# Designing a nanobody against Immunity protein 22

A lone arginine sits among acidic and aromatic side chains at this site on Immunity protein 22, from Eubacteriales. Our binder is a nanobody, numbered sequentially along its chain. All structures and binding effects here are computed predictions, not measurements.

Target sequence: MEEVITISNWFDGPLEGLAYYNGIVCIYERVFDEALDEYIDEYYLTPVTDNEKDEMMSEWREWCNAYSNNDTDSYYKAHLKERAIDRVLINSEFRRTYRKKAKFDGRFEKGFIPVGYYVEWYD

Starting nanobody: QVQLVESGGGLVQAGGSLRLSCTASGYPVRSLDLAWYRQAPGKERELVAAIINFHKKKYADSVKGRFTISRDNTKNTVSLQMDSLKPEDTAVYYCNAVLNLFGGLLKREFWGQGTQVTVSS

Predicted structure:
């Protein structure tokens, strides 16, 4: 079981965020199956650089602070432009290094803030 | 702020084709729910096509097989290819975007000003 660090989007389960894979910080990005017209429980995993991780974590801490203060408008206004995760993912198909099935377990609070939220990556 | 600008409307003969384009500024379309709506005179605005949850495509029954919604994340545009046009497709077409992050906890909706499509017999 590896730590889920962020949940930056959600639809009937995590869509994207940061998590550990084999001790490496990766973006997880839920696979959409075009034939089924549905998200499936598989994820692209993209290792990130230390600088990319730091930028994404800075934005994540801003979300957590804004949400806990009931001031999500300040987060929206500060990040009206491109999020760091969007910048990495817009032209990132060559960076997608792994594709894994996932089983998520544990807890997150309101605001999708992980509090002991974990993932098992498998084939 | 997210701003949406439609283009590509015009006059076309029945059976013809048009491609509508909507250019977004202020946020990447990759992270928006995107839609085309239309409103004919004297009628309510109706959904035509959408890309929801970033990938899932939906179409009104009246346009299935004739219209195709697509997105270009590099150009930051969403498009509606309209083939086999009928006079009944005559309407103002509106681009719609919804920023929907964190499972809906941060949600904002944006509309374009519309572009006229007229299909003559």
């Amino acid at each position: 079981m590896e730590e889920v660090i962020t949940i930056s989007n959600w639809f009937d389960g995590p869509l994207e965020g940061l998590a550990y894979y084999n001790g490496i910080v990766c973006i997880y990005e839920r696979v959409f199956d075009e034939a089924l017209d549905e998200y499936i429980d598989e994820y692209y995993l993209t290792p990130v650089t230390d600088n990319e991780k730091d930028e994404m974590m800075s934005e994540w801490r801003e979300w957590c602070n804004a949400y806990s203060n009931n001031d999500t408008d300040s987060y929206y206004k500060a990040h009206l432009k491109e999020r760091a995760i969007d910048r990495v993912l817009i032209n990132s198909e060559f960076r997608r290094t792994y594709r894994k099935k996932a089983k998520f377990d544990g807890r997150f609070e309101k605001g999708f803030i992980p509090v002991g939220y974990y993932v098992e990556w498998y084939d | 702020q997210v701003q949406l600008v439609e283009s590509g409307g015009g006059l076309v003969q029945a059976g013809g084709s048009l491609r509508l384009s909507c250019t977004a500024s202020g946020y990447p379309v990759r992270s928006l729910d995107l839609a085309w709506y239309r409103q004919a005179p004297g009628k309510e605005r109706e959904l035509v096509a959408a890309i929801i949850n970033f990938h899932k495509k939906k179409y009104a029954d009246s346009v299935k097989g004739r219209f195709t919604i697509s997105r270009d994340n590099t150009k930051n545009t969403v498009s509606l290819q309209m083939d086999s046009l009928k006079p009944e497709d005559t309407a103002v077409y509106y681009c719609n975007a919804v920023l929907n992050l964190f499972g809906g906890l941060l949600k904002r909706e944006f509309w374009g000003q519309g572009t006229q499509v007229t299909v003559s017999s």

Each candidate mutates the best nanobody so far, called the reference, and is compared with it.

## Candidate 1: Arg108→Tyr

If we make Arg108→Tyr in CDR3, do we lose predicted affinity?

Result: Yes, it falls. The arginine forms a salt bridge with target Asp73 and rests against Tyr76. Tyrosine cannot supply that charge, a plausible cost, but its own placement is too uncertain to interpret.

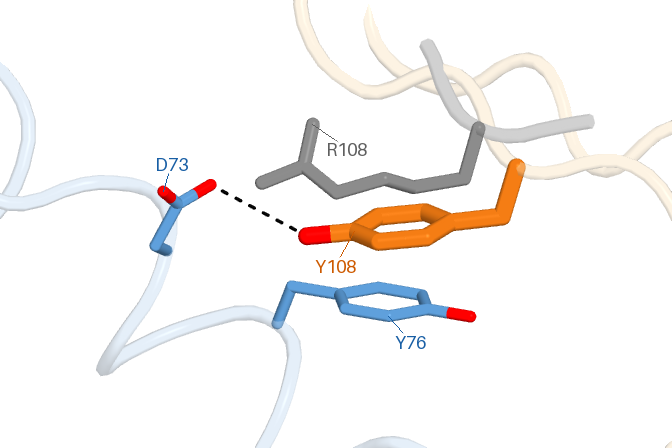
Arg108→Tyr near Asp73 and Tyr76, with the old side chain gray, the new one orange and target residues blue. Only one of the repeated predictions is pictured each time, with dashes for its possible hydrogen bonds; the description keeps to bonds found in a majority of the models.

## Candidate 2: Gly26→Asp, Arg30→Glu, Phe102→Trp

Is predicted binding preserved, improved or reduced by Gly26→Asp and Arg30→Glu in CDR1 with Phe102→Trp in CDR3?

Result: Greatly reduced. In the reference, Gly26 grazes target Leu80 and Lys81, Arg30 forms salt bridges with Glu16 and Asp86, and Phe102 lies against Ser8, Trp60, Trp63 and Tyr75. Glutamate at 30 could be repelled by those acids, but the new pose is unreliable and the three effects cannot be separated.

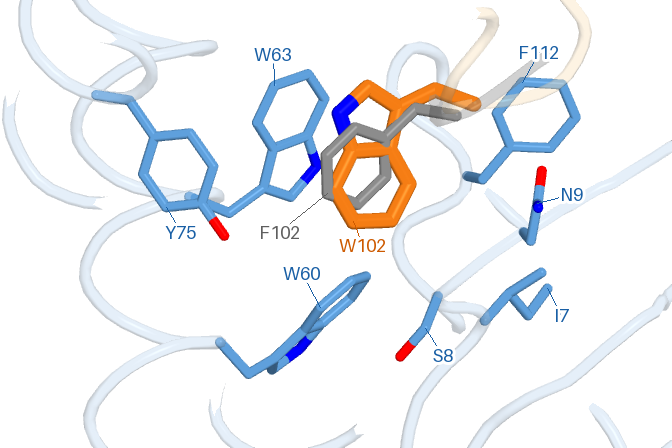
Phe102→Trp with target Ser8, Trp60, Trp63 and Tyr75.

## Candidate 3: Phe102→Trp

Does Phe102→Trp alone weaken or strengthen the modelled association?

Result: Neither. Tryptophan keeps target Ser8 and Trp63, trades Trp60 and Tyr75 for Asn9 and Phe112, and hydrogen-bonds to the Ile7 backbone. This aromatic patch appears to accept either ring.

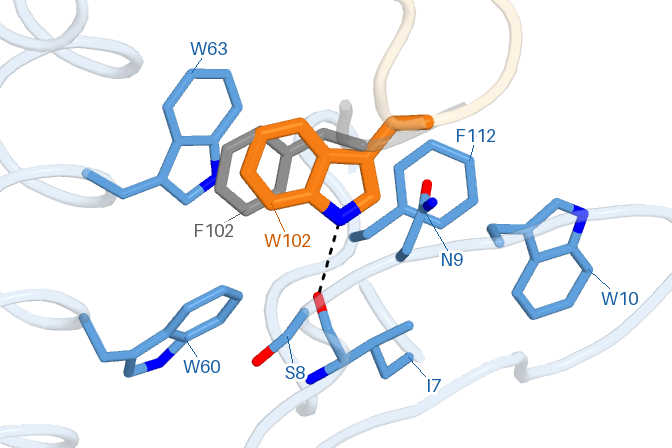
Phe102→Trp with target Ile7, Asn9, Trp63 and Phe112.

## Candidate 4: Pro28→Gln

Suppose we introduce Pro28→Gln in CDR1. What happens to predicted binding?

Result: It stays put. Proline packs against target Glu82 and Asp86, whereas glutamine hydrogen-bonds to Glu82. The new bond may simply offset the lost packing.

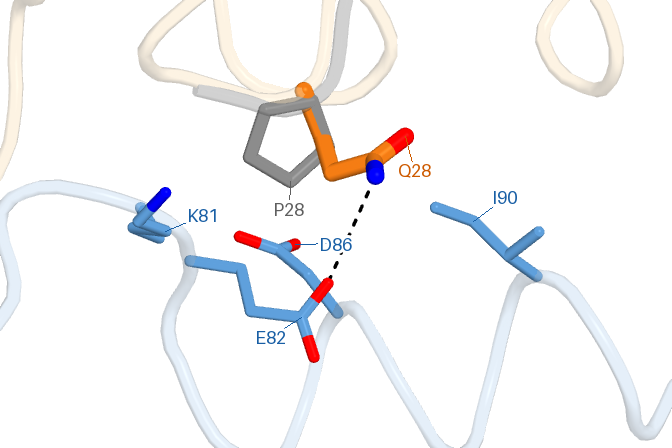
Pro28→Gln beside target Glu82 and Asp86.

## Candidate 5: His55→Tyr

Is binding expected to be tighter or looser after His55→Tyr in CDR2?

Result: Neither, really. Both rings lie against target Phe32 and Tyr39, so the larger one gains no new partner.

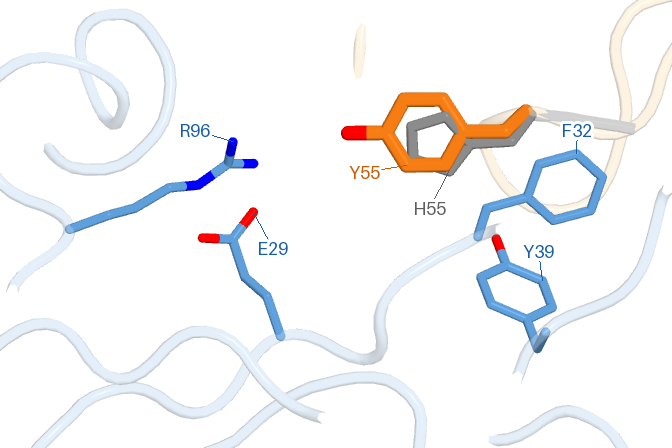
His55→Tyr beside target Phe32 and Tyr39.

## Candidate 6: Pro28→Thr

Good or bad for predicted binding: Pro28→Thr?

Result: Good, and this becomes the reference. Threonine keeps proline's contacts with target Glu82 and Asp86, reaches Ile90 and adds a backbone-to-backbone hydrogen bond with Lys81, although binder Phe110 leaves target Tyr76. Since glutamine brings no gain, removing proline seems insufficient; threonine's compact fit probably matters.

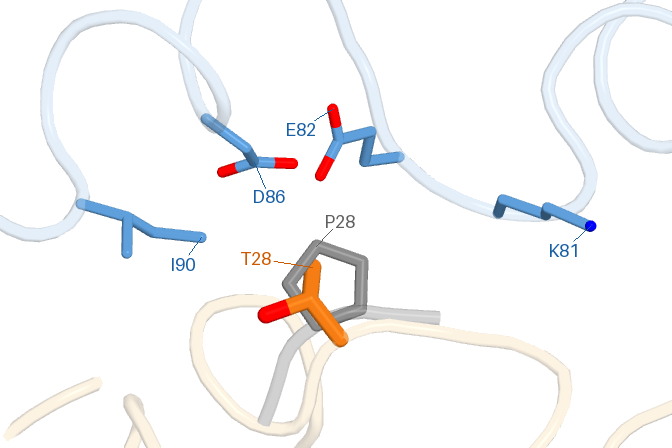
Pro28→Thr with target Lys81, Glu82, Asp86 and Ile90.

## Candidate 7: Gly26→Asp

If we make Gly26→Asp alone, do we lose predicted affinity?

Result: No, it is kept. Like glycine, aspartate only brushes target Leu80 and Lys81. With this mutation and Phe102→Trp each tolerated singly, Arg30→Glu becomes the likeliest cause of candidate 2's drop.

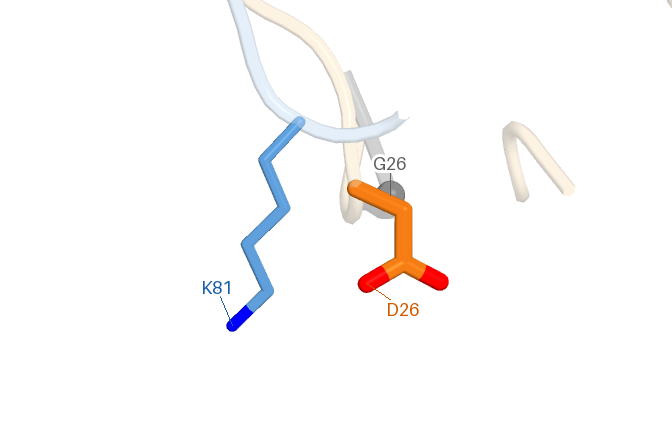
Gly26→Asp near target Lys81.

## Candidate 8: Leu106→Ser

Is modelled binding preserved, improved or reduced following Leu106→Ser in CDR3?

Result: Reduced. Leucine covers Thr72, Tyr75 and Tyr76 on the target, while serine scarcely reaches Thr72 and Tyr76. A small polar side chain probably leaves this largely aromatic surface poorly covered.

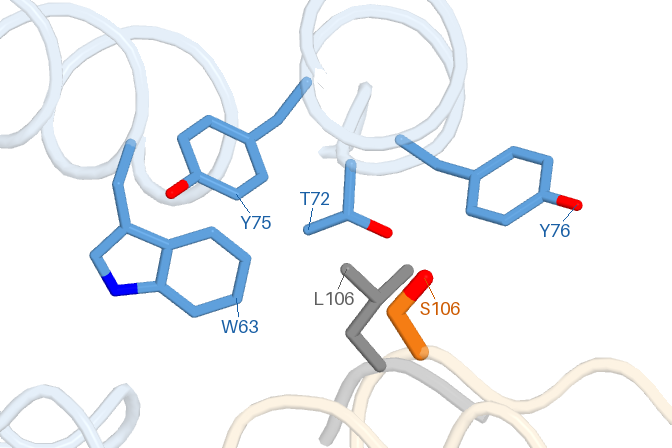
Leu106→Ser with target Thr72, Tyr75 and Tyr76.

## Candidate 9: Ser31→Ala

Does Ser31→Ala in CDR1 weaken or strengthen the predicted association?

Result: It does neither. Serine hydrogen-bonds to target Arg83 and Asp86, and alanine merely skims Asp86. Those bonds apparently contribute little, perhaps because water serves these charged groups equally well.

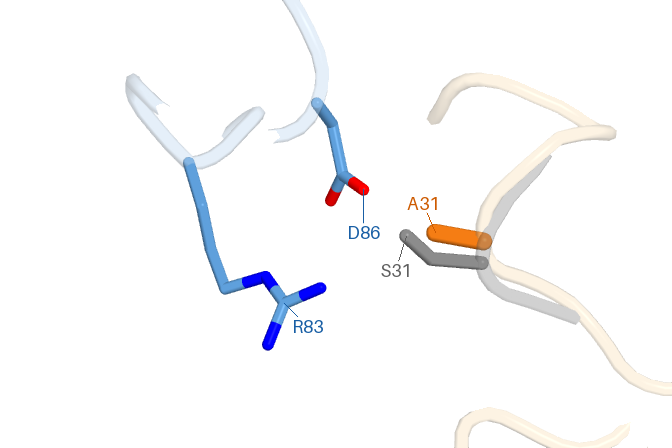
Ser31→Ala beside target Arg83 and Asp86.

## Candidate 10: His55→Arg

Suppose we introduce His55→Arg. What happens to computed binding?

Result: It stays put. Arginine retains the packing against target Phe32 and Tyr39 and adds a salt bridge to Glu34. Covering the rings may be what counts, as all three side chains tried here do so.

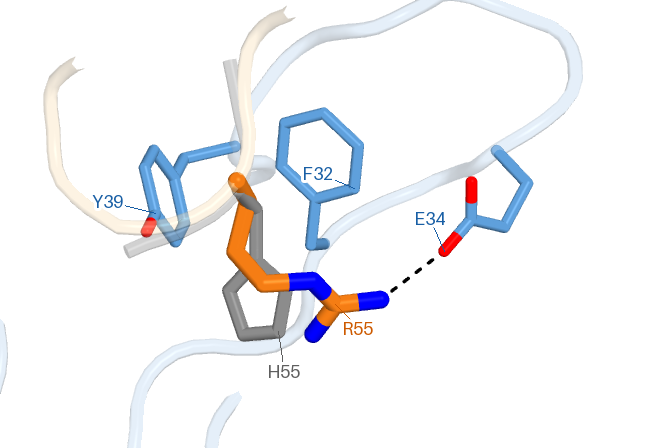
His55→Arg with target Phe32, Glu34 and Tyr39.

## Candidate 11: Asn53→Arg, Gly103→Arg, Leu105→Glu

Tighter or looser predicted binding after Asn53→Arg in CDR2 with Gly103→Arg and Leu105→Glu in CDR3?

Result: Looser. Arg53 keeps asparagine's contacts with target Phe11 and Tyr39, and Arg103 packs against Trp10 and Phe112, which glycine only grazes. Leu105 nestles among target Trp63, Tyr67, Gly111 and Phe112; glutamate holds only Tyr67, adding a hydrogen bond there. Charge in this hydrophobic patch may be costly, though no mutation is isolated.

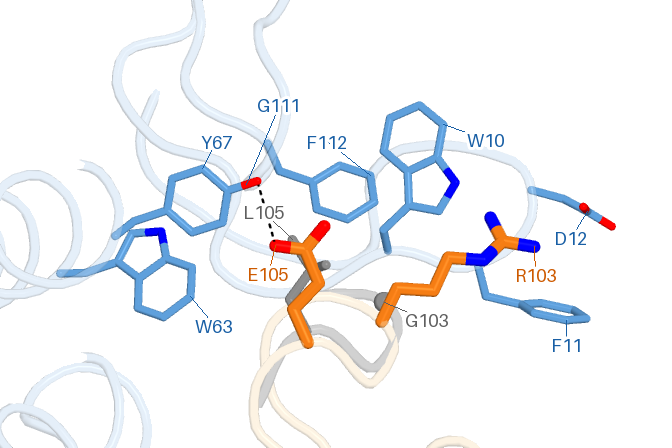
Leu105→Glu and Gly103→Arg with target Trp10, Trp63, Tyr67 and Phe112.

## Candidate 12: Thr28→Ile, Lys56→Pro, Leu105→Glu

Good or bad for modelled binding: Thr28→Ile in CDR1, Lys56→Pro in CDR2 and Leu105→Glu in CDR3?

Result: Bad. Ile28 keeps the backbone bond to target Lys81 but loses threonine's packing. Pro56 touches target Phe32 and Asp37 without lysine's salt bridge and hydrogen bond to Asp37. Glu105 retains leucine's neighbours this time, yet burying a carboxylate is generally expensive. Any of the three could contribute.

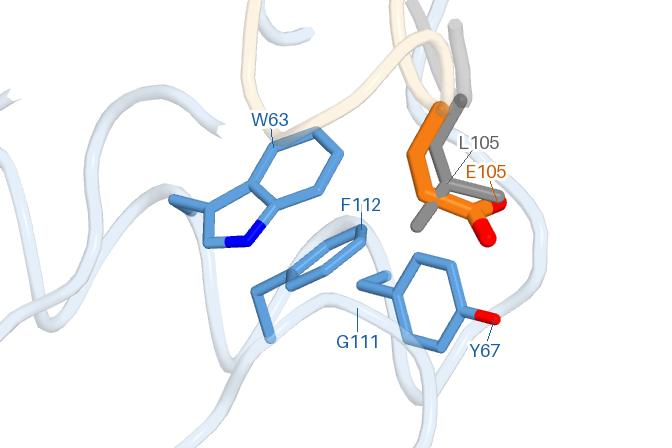
Leu105→Glu among target Trp63, Tyr67, Gly111 and Phe112.

## Candidate 13: Leu99→Ile

If we make Leu99→Ile in CDR3, do we lose predicted affinity?

Result: No, it is kept. Both hydrophobic isomers rest on target Tyr76. Binder Leu106 slips off that ring, with no evident penalty.

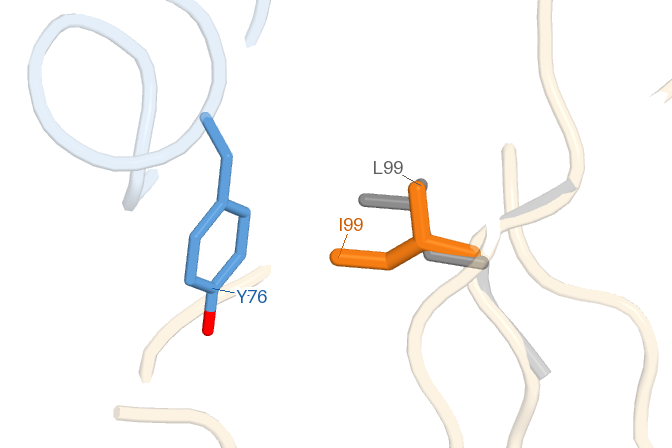
Leu99→Ile beside target Tyr76.

## Candidate 14: Gly26→Ser

Is computed binding preserved, improved or reduced following Gly26→Ser?

Result: Preserved. Glycine's faint touch on target Leu80 and Lys81 disappears, and serine finds no lasting partner. As with aspartate, the position seems too peripheral to matter.

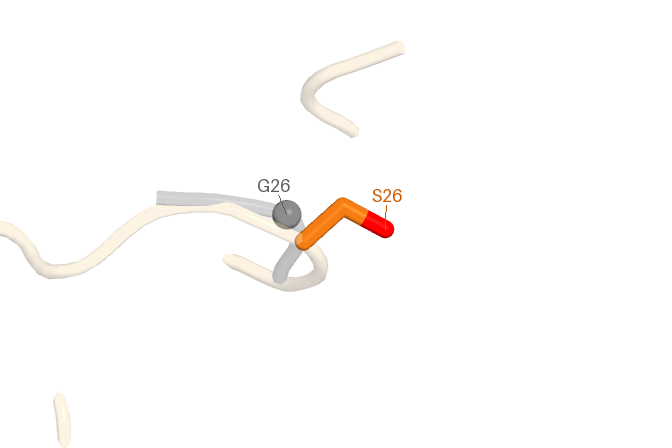
Gly26→Ser, with the old binder laid onto the new pose and no target residue near enough to draw.

## Candidate 15: Phe54→Leu

Does Phe54→Leu in CDR2 weaken or strengthen the predicted association?

Result: It strengthens it, giving a new reference. Phenylalanine packs only against target Asn9 in the outgoing reference, while leucine also reaches Leu15 and Glu16. The smaller, branched side chain probably fits these strand residues better than a flat ring. Elsewhere, binder Phe110 regains target Tyr76, and binder Phe102 loses target Ser8 and its backbone bond to Asn9.

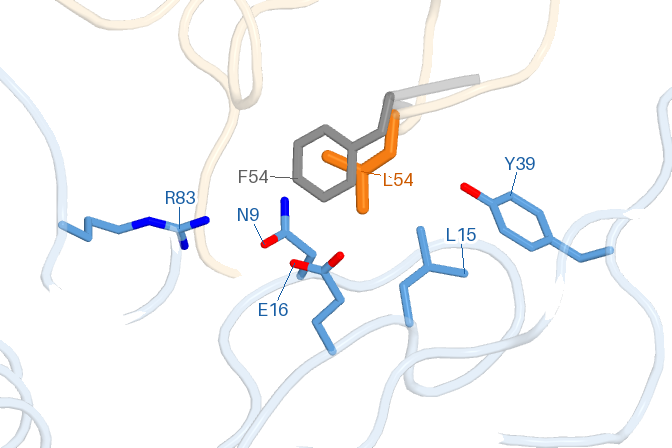
Phe54→Leu with target Asn9, Leu15 and Glu16.

## Candidate 16: Tyr27→Lys, Lys57→Met, Asn100→Thr

Suppose we introduce Tyr27→Lys in CDR1, Lys57→Met in CDR2 and Asn100→Thr in CDR3. What happens to predicted binding?

Result: It decreases. Tyr27 lies across target Leu80, Lys81 and Glu82; lysine packs only on Lys81, while hydrogen-bonding to the His79 and Leu80 backbone. Met57 loses a backbone hydrogen bond to target Asp37, and neither residue at 100 makes steady contact. Losing the ring is one possible cause among several.

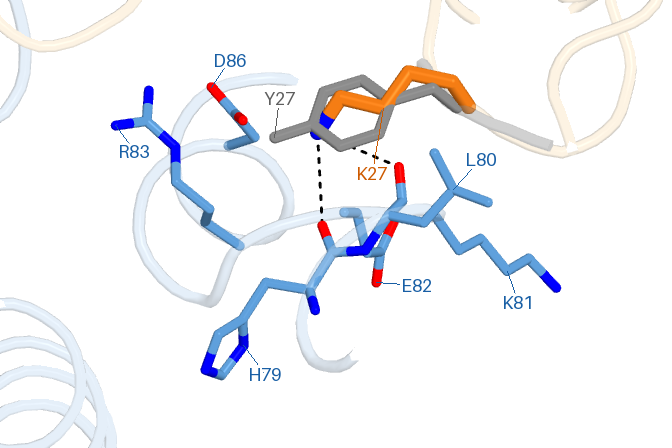
Tyr27→Lys with target His79, Leu80, Lys81 and Glu82.

## Candidate 17: Leu54→Arg

Is binding expected to be tighter or looser after Leu54→Arg?

Result: Looser. Arginine gains a salt bridge with target Glu16 but gives up leucine's packing on Asn9, Leu15 and Glu16, and it approaches the positive Arg83. Repulsion and lost packing probably outweigh the new ion pair.

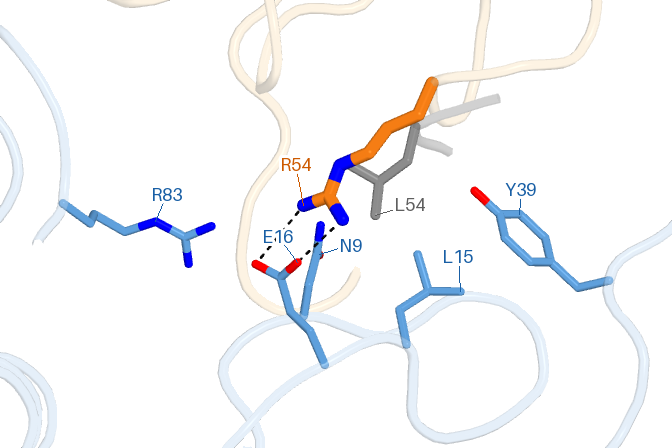
Leu54→Arg with target Asn9, Leu15, Glu16 and Arg83.

## Candidate 18: Ser31→Asn, Asn100→Leu, Gly103→Thr

Good or bad for predicted binding: Ser31→Asn in CDR1 with Asn100→Leu and Gly103→Thr in CDR3?

Result: Good, and all three are carried forward. Asn31 keeps a hydrogen bond to target Arg83, packs against it, and exchanges serine's bond to Asp86 for one to Asn9. Thr103 settles against target Trp10 and Phe112, which glycine hardly reaches. Position 100 still makes no steady contact. Closer packing at 31 or 103 could explain the gain, but neither is tested alone.

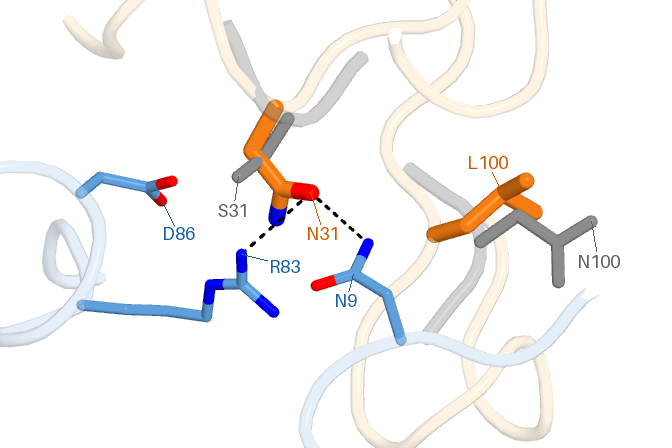
Ser31→Asn and Asn100→Leu, with target Asn9, Arg83 and Asp86.

## The final design

The best design is candidate 18, carrying Pro28→Thr, Ser31→Asn, Phe54→Leu, Asn100→Leu and Gly103→Thr. It is predicted to bind far better than the start, with moderate confidence in the modelled interface.

Final nanobody: QVQLVESGGGLVQAGGSLRLSCTASGYTVRNLDLAWYRQAPGKERELVAAIINLHKKKYADSVKGRFTISRDNTKNTVSLQMDSLKPEDTAVYYCNAVLLLFTGLLKREFWGQGTQVTVSS

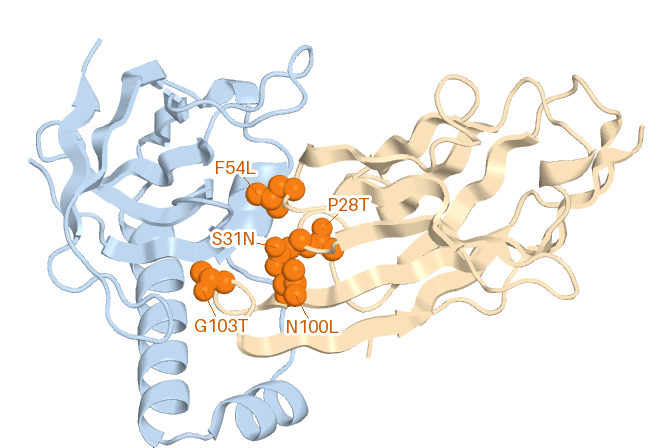
The final complex, with the target pale blue, the binder pale orange and side chains that differ from the start as orange spheres.

## What this target wants from a binder

The predictions favor hydrophobic CDR3 side chains over the target's aromatic surface. That means phenylalanine or tryptophan at 102 against Trp63, leucine or isoleucine at 99 against Tyr76, leucine at 106 near Thr72 and probably leucine at 105. Arginine is preferred to tyrosine at 108, although the final model shows it engaging Tyr76 rather than Asp73.

In CDR1, they favor threonine at 28 against target Glu82 and Asp86 and, by inference, arginine at 30 for Glu16 and Asp86. In CDR2, they favor leucine at 54 against target Asn9 and Glu16, while histidine, tyrosine or arginine at 55 can cover Phe32 and Tyr39. Binder Tyr27, Asn31, Lys56 and Thr103 are supported only by combined mutations, and position 26 is permissive.

The predictions argue against serine at 106, against arginine at 54 beside target Arg83 and, less directly, against glutamate at 30 or 105. On this surface, close packing appears to count for more than an extra hydrogen bond or salt bridge.